Q: The target is an ABM domain-containing protein from leotiomyceta: MTNFHGISLHMTVYIDPTNLPAFWKAFKPVYEHVIAEPECTFFEVYQDPENPGTITWVENWSKPKEWLVEVQANKPYYKEYFAATVPLYLKPREVKVLDRVGAPYAAVKMENGGYNVCT

The starting binder is this nanobody: QWQLVESGGGLVQAGGSLRLSCTASGFTLSNHMVGWYRQTAGNEREWVAFINSGGRTNYADSVKGRFTISRDNAKNTVYLQMNSLKPEDTAVYYCATEDNTPRARLLGETYWGQGTPVTVSS

A: Every structure and change in binding discussed here is a computed prediction, not a laboratory measurement.

Q: Numbering each chain sequentially, would you keep the binder's Glu98→Met mutation or drop it?

A: Drop it; predicted binding suffers. Glu98, in the binder's CDR3 loop, forms a salt bridge with target Arg93. With methionine, the binder has no reliable placement on the target, probably because a neutral side chain cannot replace that charge pairing.

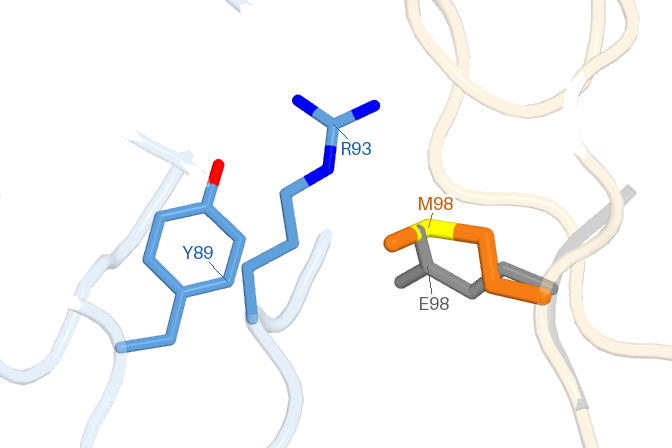
Binder Glu98→Met is shown with the old side chain gray, the new one orange, and target Tyr89 and Arg93 blue. In every panel, a dashed line is a polar contact in that particular model; the description keeps to bonds found in a majority of the models.

Q: Is the Leu106→Lys candidate predicted to be the better binder?

A: No, it is predicted worse than the running best, still the starting design. Leu106 in CDR3 nestles among target Leu68, Gln72, Ala73 and Tyr78. Lysine leaves the complex uncertain, plausibly because burying a charge in this largely nonpolar pocket is costly.

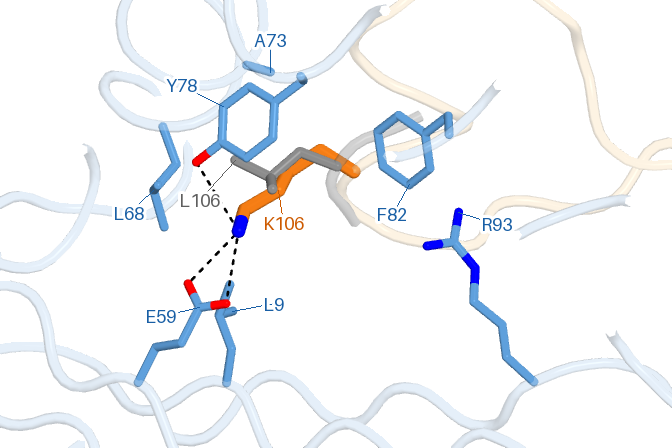
Binder Leu106→Lys is shown with target residues including Leu68, Ala73 and Tyr78.

Q: Does Glu98→Tyr leave binding intact?

A: No, it impairs predicted binding, and no dependable arrangement emerges. Tyrosine can form hydrogen bonds but, like methionine, lacks glutamate's negative charge. Both results suggest that the salt bridge to target Arg93 matters.

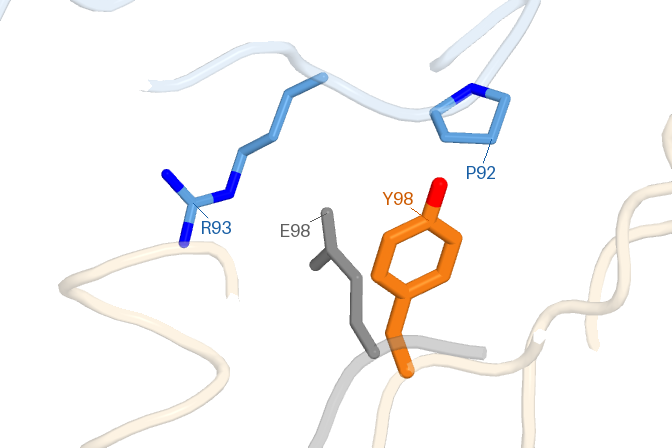
Binder Glu98→Tyr appears beside target Pro92 and Arg93.

Q: Would you keep Phe50→Arg or drop it?

A: Drop it; modelled binding suffers badly. Phe50 in CDR2 lies against a target loop, touching Tyr89, Leu90, Lys91 and Pro92. The arginine candidate has no convincing fit, perhaps because a flexible, charged chain is a poor substitute for a flat, nonpolar ring.

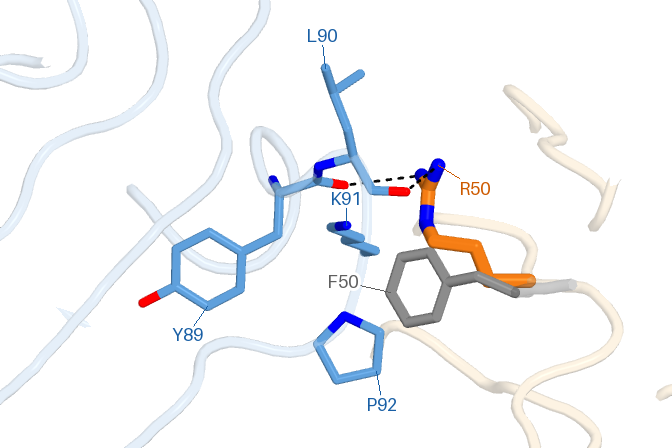
Binder Phe50→Arg is shown with target Tyr89, Leu90, Lys91 and Pro92.

Q: Is Arg105→Met predicted to make a better binder?

A: No, it is predicted comparable, so the running best keeps arginine. Arg105 in CDR3 rests against target Phe82 and makes a backbone hydrogen bond to target Arg93. Methionine preserves both and also leans on that arginine, suggesting the binder's positive charge here is dispensable.

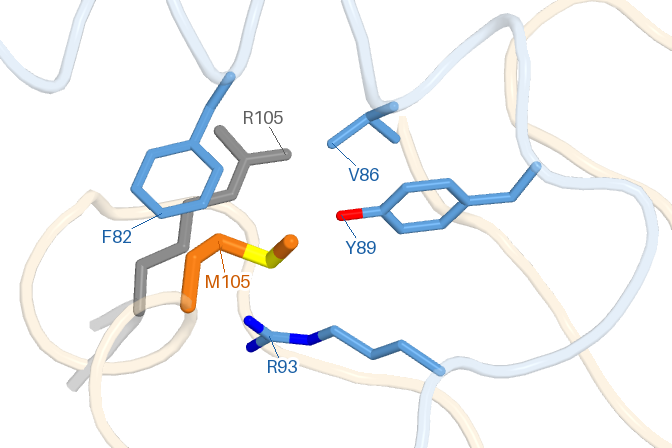
Binder Arg105→Met appears with target Phe82, Val86, Tyr89 and Arg93.

Q: Does Leu106→Phe leave binding intact?

A: No, it is expected to impair binding. Leucine's contacts with the target's helical pocket give way to an uncertain placement. Phenylalanine is also hydrophobic, so the pocket seems to select for size and shape as well.

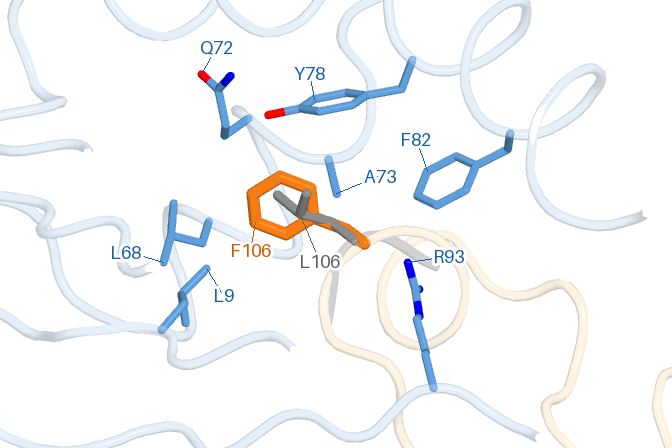
Binder Leu106→Phe is shown with target residues including Leu68, Gln72 and Tyr78.

Q: Would you keep the Met33→Ile candidate?

A: Drop it; computed binding suffers. Met33 in CDR1 touches target Tyr89. Isoleucine keeps that contact and adds target Val86, while binder Asn52 gains a contact with target Pro87. These gains do not explain the decline, and they show that extra contact need not mean improvement.

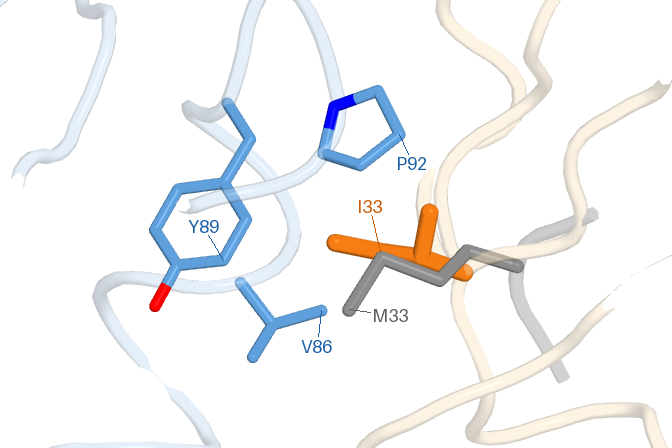
Binder Met33→Ile appears beside target Val86, Tyr89 and Pro92.

Q: Is Met33→Leu predicted to bind better?

A: No, it is predicted worse. Where methionine meets target Tyr89, leucine gives no trustworthy structure to inspect. Branched hydrophobic side chains may sit awkwardly here, though the contacts do not establish that.

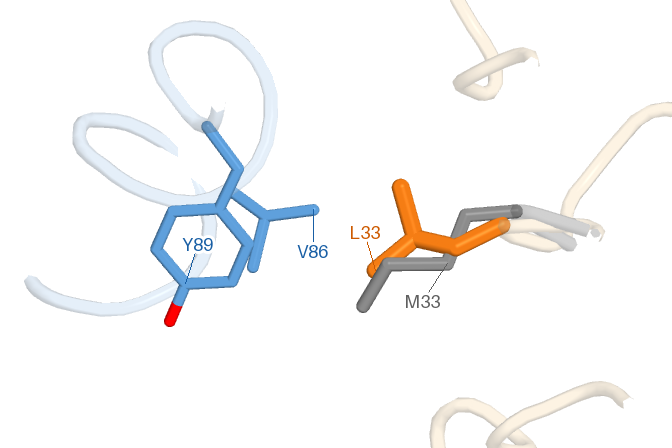
Binder Met33→Leu is shown with target Val86 and Tyr89.

Q: Does binding hold up with Leu106→Tyr?

A: No, predicted binding weakens. Leucine's fit against target Leu68, Gln72, Ala73 and Tyr78 is replaced by no clear binding arrangement. Tyrosine probably shares phenylalanine's shape problem, and it also brings a hydroxyl that needs a partner.

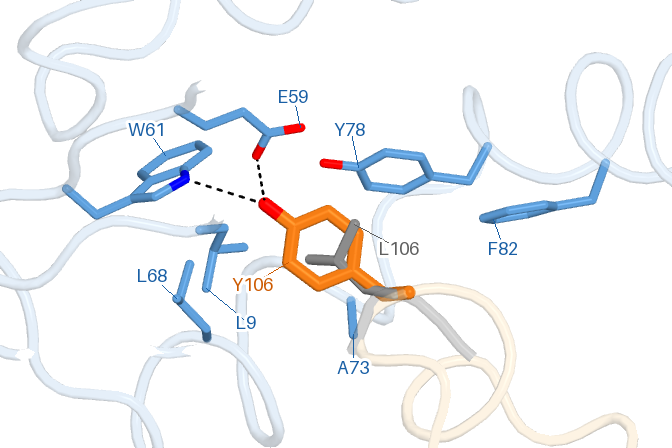
Binder Leu106→Tyr appears with target residues including Glu59, Trp61, Leu68 and Tyr78.

Q: Would you keep Leu106→Trp or drop it?

A: Drop it; predicted binding falls sharply, and the binder cannot be placed with confidence. The largest ring fares worse than either smaller one, supporting the idea that the pocket beside target Tyr78 has limited room.

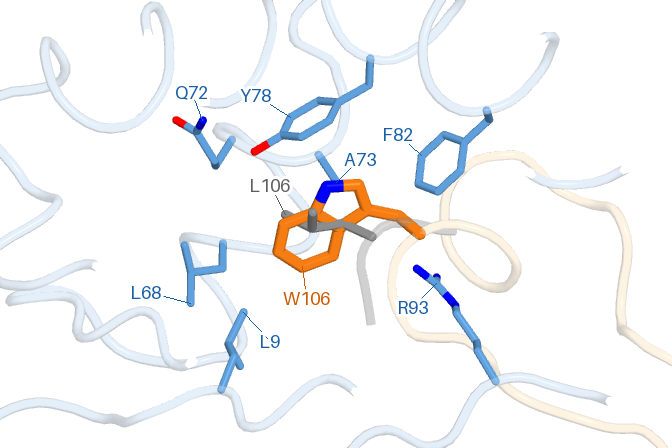
Binder Leu106→Trp is shown with target residues including Leu68, Tyr78 and Phe82.

Q: Is the Phe50→Asp candidate predicted to be the better binder?

A: No, it is predicted far worse, with no settled position on the target. Aspartate is short and charged, poorly suited to covering the target loop from Tyr89 to Pro92. Since either charge does badly, losing the ring's broad nonpolar surface is the likely common cause.

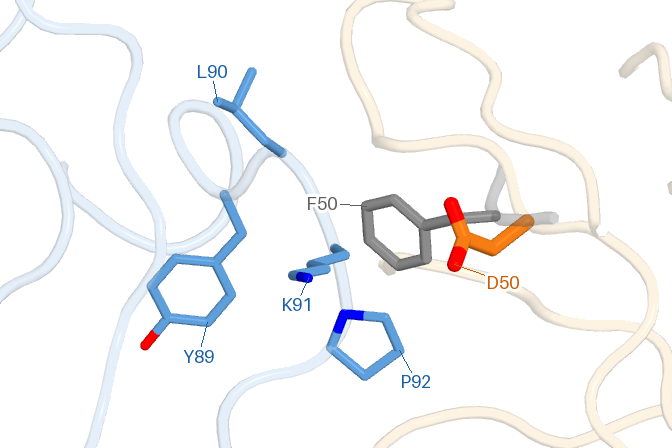
Binder Phe50→Asp appears beside target Tyr89, Leu90, Lys91 and Pro92.

Q: Does Leu107→Asp leave binding intact?

A: No, it severely impairs modelled binding. Leu107 in CDR3 contacts Leu9 on a target strand and Lys65 and Val69 on a target helix. Aspartate leaves the docking unresolved. Despite the nearby lysine, this patch apparently favors a hydrophobic side chain over a carboxylate that must shed water.

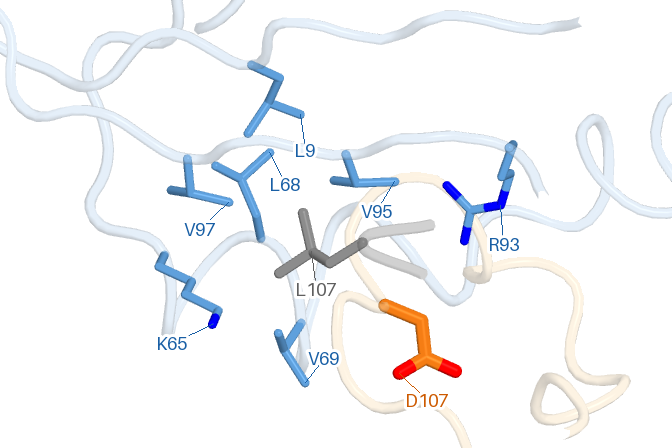
Binder Leu107→Asp is shown with target residues including Leu9, Lys65 and Val69.

Q: Would you keep Ala104→Gly or drop it?

A: Keep it; predicted binding improves, making this the running best. Ala104 in CDR3 has no consistent target contact, whereas glycine makes a backbone hydrogen bond to target Arg93. Binder Leu107 meanwhile loses touch with target Val69. Glycine allows backbone angles that alanine disfavors, which may help the loop settle.

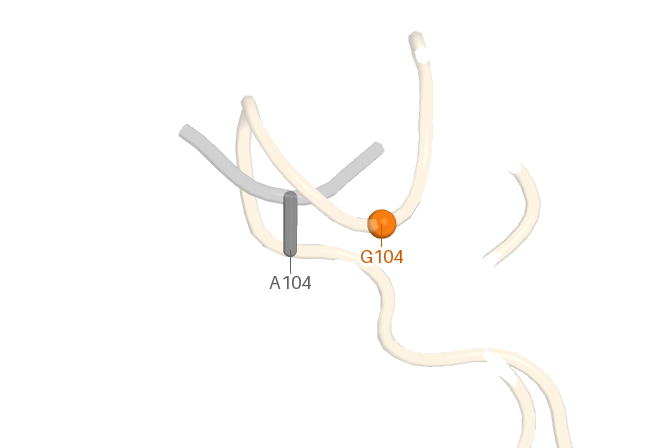
Binder Ala104→Gly is shown with no target residue close enough to draw.

Q: On that background, is Met33→Phe predicted to bind better?

A: No, it is predicted worse. The ring retains methionine's contact with target Tyr89 and also reaches target Pro92, so the contacts alone offer no explanation. As with isoleucine and leucine, a different hydrophobic side chain does not help.

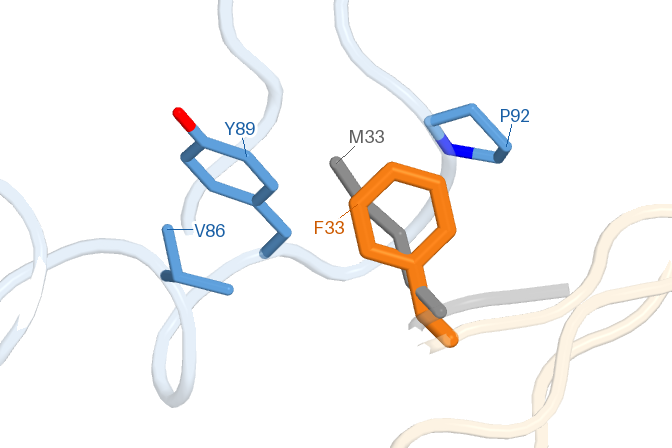
Binder Met33→Phe appears with target Val86, Tyr89 and Pro92.

Q: Does Arg103→Ser leave binding intact?

A: Yes, and it improves predicted binding, joining Gly104 in the running best. Arg103 in CDR3 touches target Val69 but puts a positive charge near target Lys65. Serine keeps the contact and presumably relieves the repulsion. Binder Met33 also gains target Val86, while binder Gly104 loses its hydrogen bond to target Arg93, so that bond seems inessential.

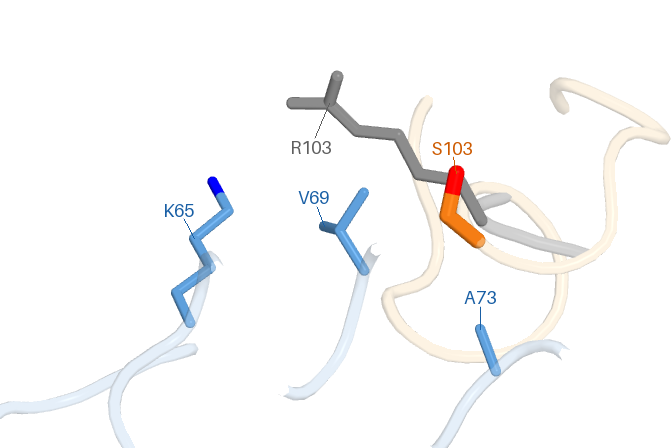
Binder Arg103→Ser is shown beside target Lys65, Val69 and Ala73.

Q: Would you keep Arg105→Leu or drop it?

A: Either way; predicted binding hardly shifts, and the running best retains arginine. Leucine preserves the contact with target Phe82 and the backbone hydrogen bond to target Arg93, to which binder Gly104 also bonds again. As with methionine, nonpolar packing and the backbone appear sufficient.

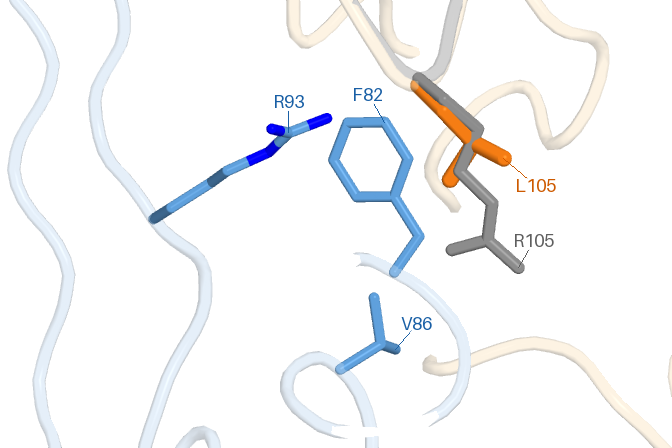
Binder Arg105→Leu appears with target Phe82, Val86 and Arg93.

Q: Is the Met33→Asp candidate predicted to be the better binder?

A: Yes, it is predicted better and becomes the running best. Methionine lies against target Val86 and Tyr89, whereas aspartate only grazes Val86. Elsewhere, binder Arg56 gains hydrogen bonds to the backbone of target Pro87 and Tyr89, and binder Arg105 reaches target Val86. The shorter, acidic side chain may help indirectly, by making room for those arginines or orienting them.

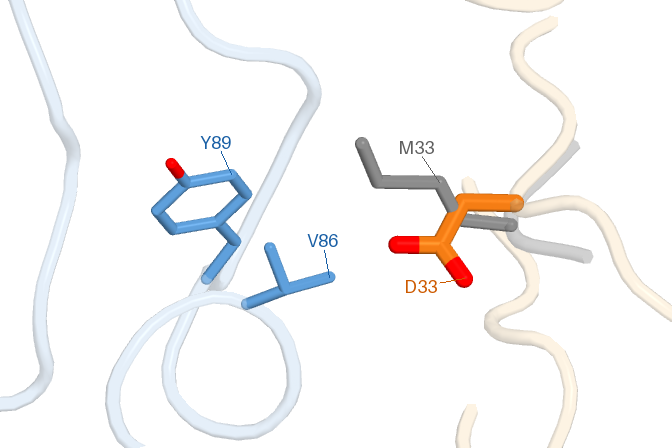
Binder Met33→Asp is shown beside target Val86 and Tyr89.

Q: Does Asn58→Leu leave binding intact?

A: No, it greatly impairs predicted binding, so asparagine stays. Asn58 in CDR2 hydrogen-bonds to the backbone of target Leu90. Leucine still touches that residue, but its side chain cannot make the bond, which probably accounts for much of the loss. Binder Arg105 also loses target Val86, and the returning bond between binder Gly104 and target Arg93 does not compensate.

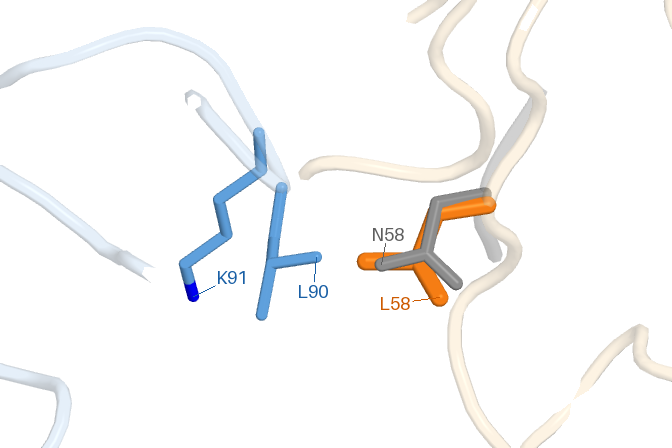
Binder Asn58→Leu appears beside target Leu90 and Lys91.

Q: Which design is best overall?

A: The one carrying Ala104→Gly, Arg103→Ser and Met33→Asp. It is predicted to bind far better than the start, with a confidently modelled interface. Its sequence is: QWQLVESGGGLVQAGGSLRLSCTASGFTLSNHDVGWYRQTAGNEREWVAFINSGGRTNYADSVKGRFTISRDNAKNTVYLQMNSLKPEDTAVYYCATEDNTPSGRLLGETYWGQGTPVTVSS

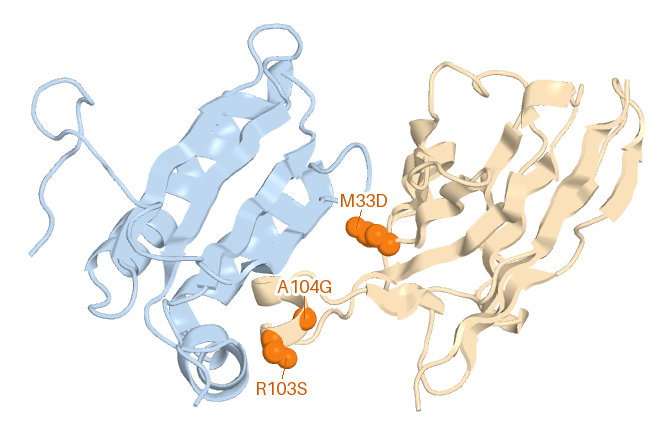
The whole final complex shows the target in pale blue and the binder in pale orange, with side chains that differ from the start as orange spheres.

Q: What does this target want from a binder?

A: Along the target stretch from Pro87 to Arg93, the predictions favor aromatic packing combined with specific polar bonds. Binder Phe50 covers the loop, supported by framework Tyr37 and Trp47. Binder Asn58 and Arg56 hydrogen-bond to the target backbone, and an acid at binder position 98 pairs with target Arg93.

Against the target's helices, they favor leucine at binder positions 106 and 107. Binder position 105 is more tolerant, with arginine, methionine and leucine all supplying a nonpolar surface for target Phe82. In the best design, binder Pro102 also touches target Ala73 and binder Glu109 forms a salt bridge with target Lys65, though no mutation tests either.

Around these anchors, the predictions favor small binder residues: aspartate at 33, serine at 103 and glycine at 104. They disfavor rings or lysine at 106, either charge at 50, aspartate at 107, hydrophobic replacements at 33, 58 or 98, and a positive charge near target Lys65.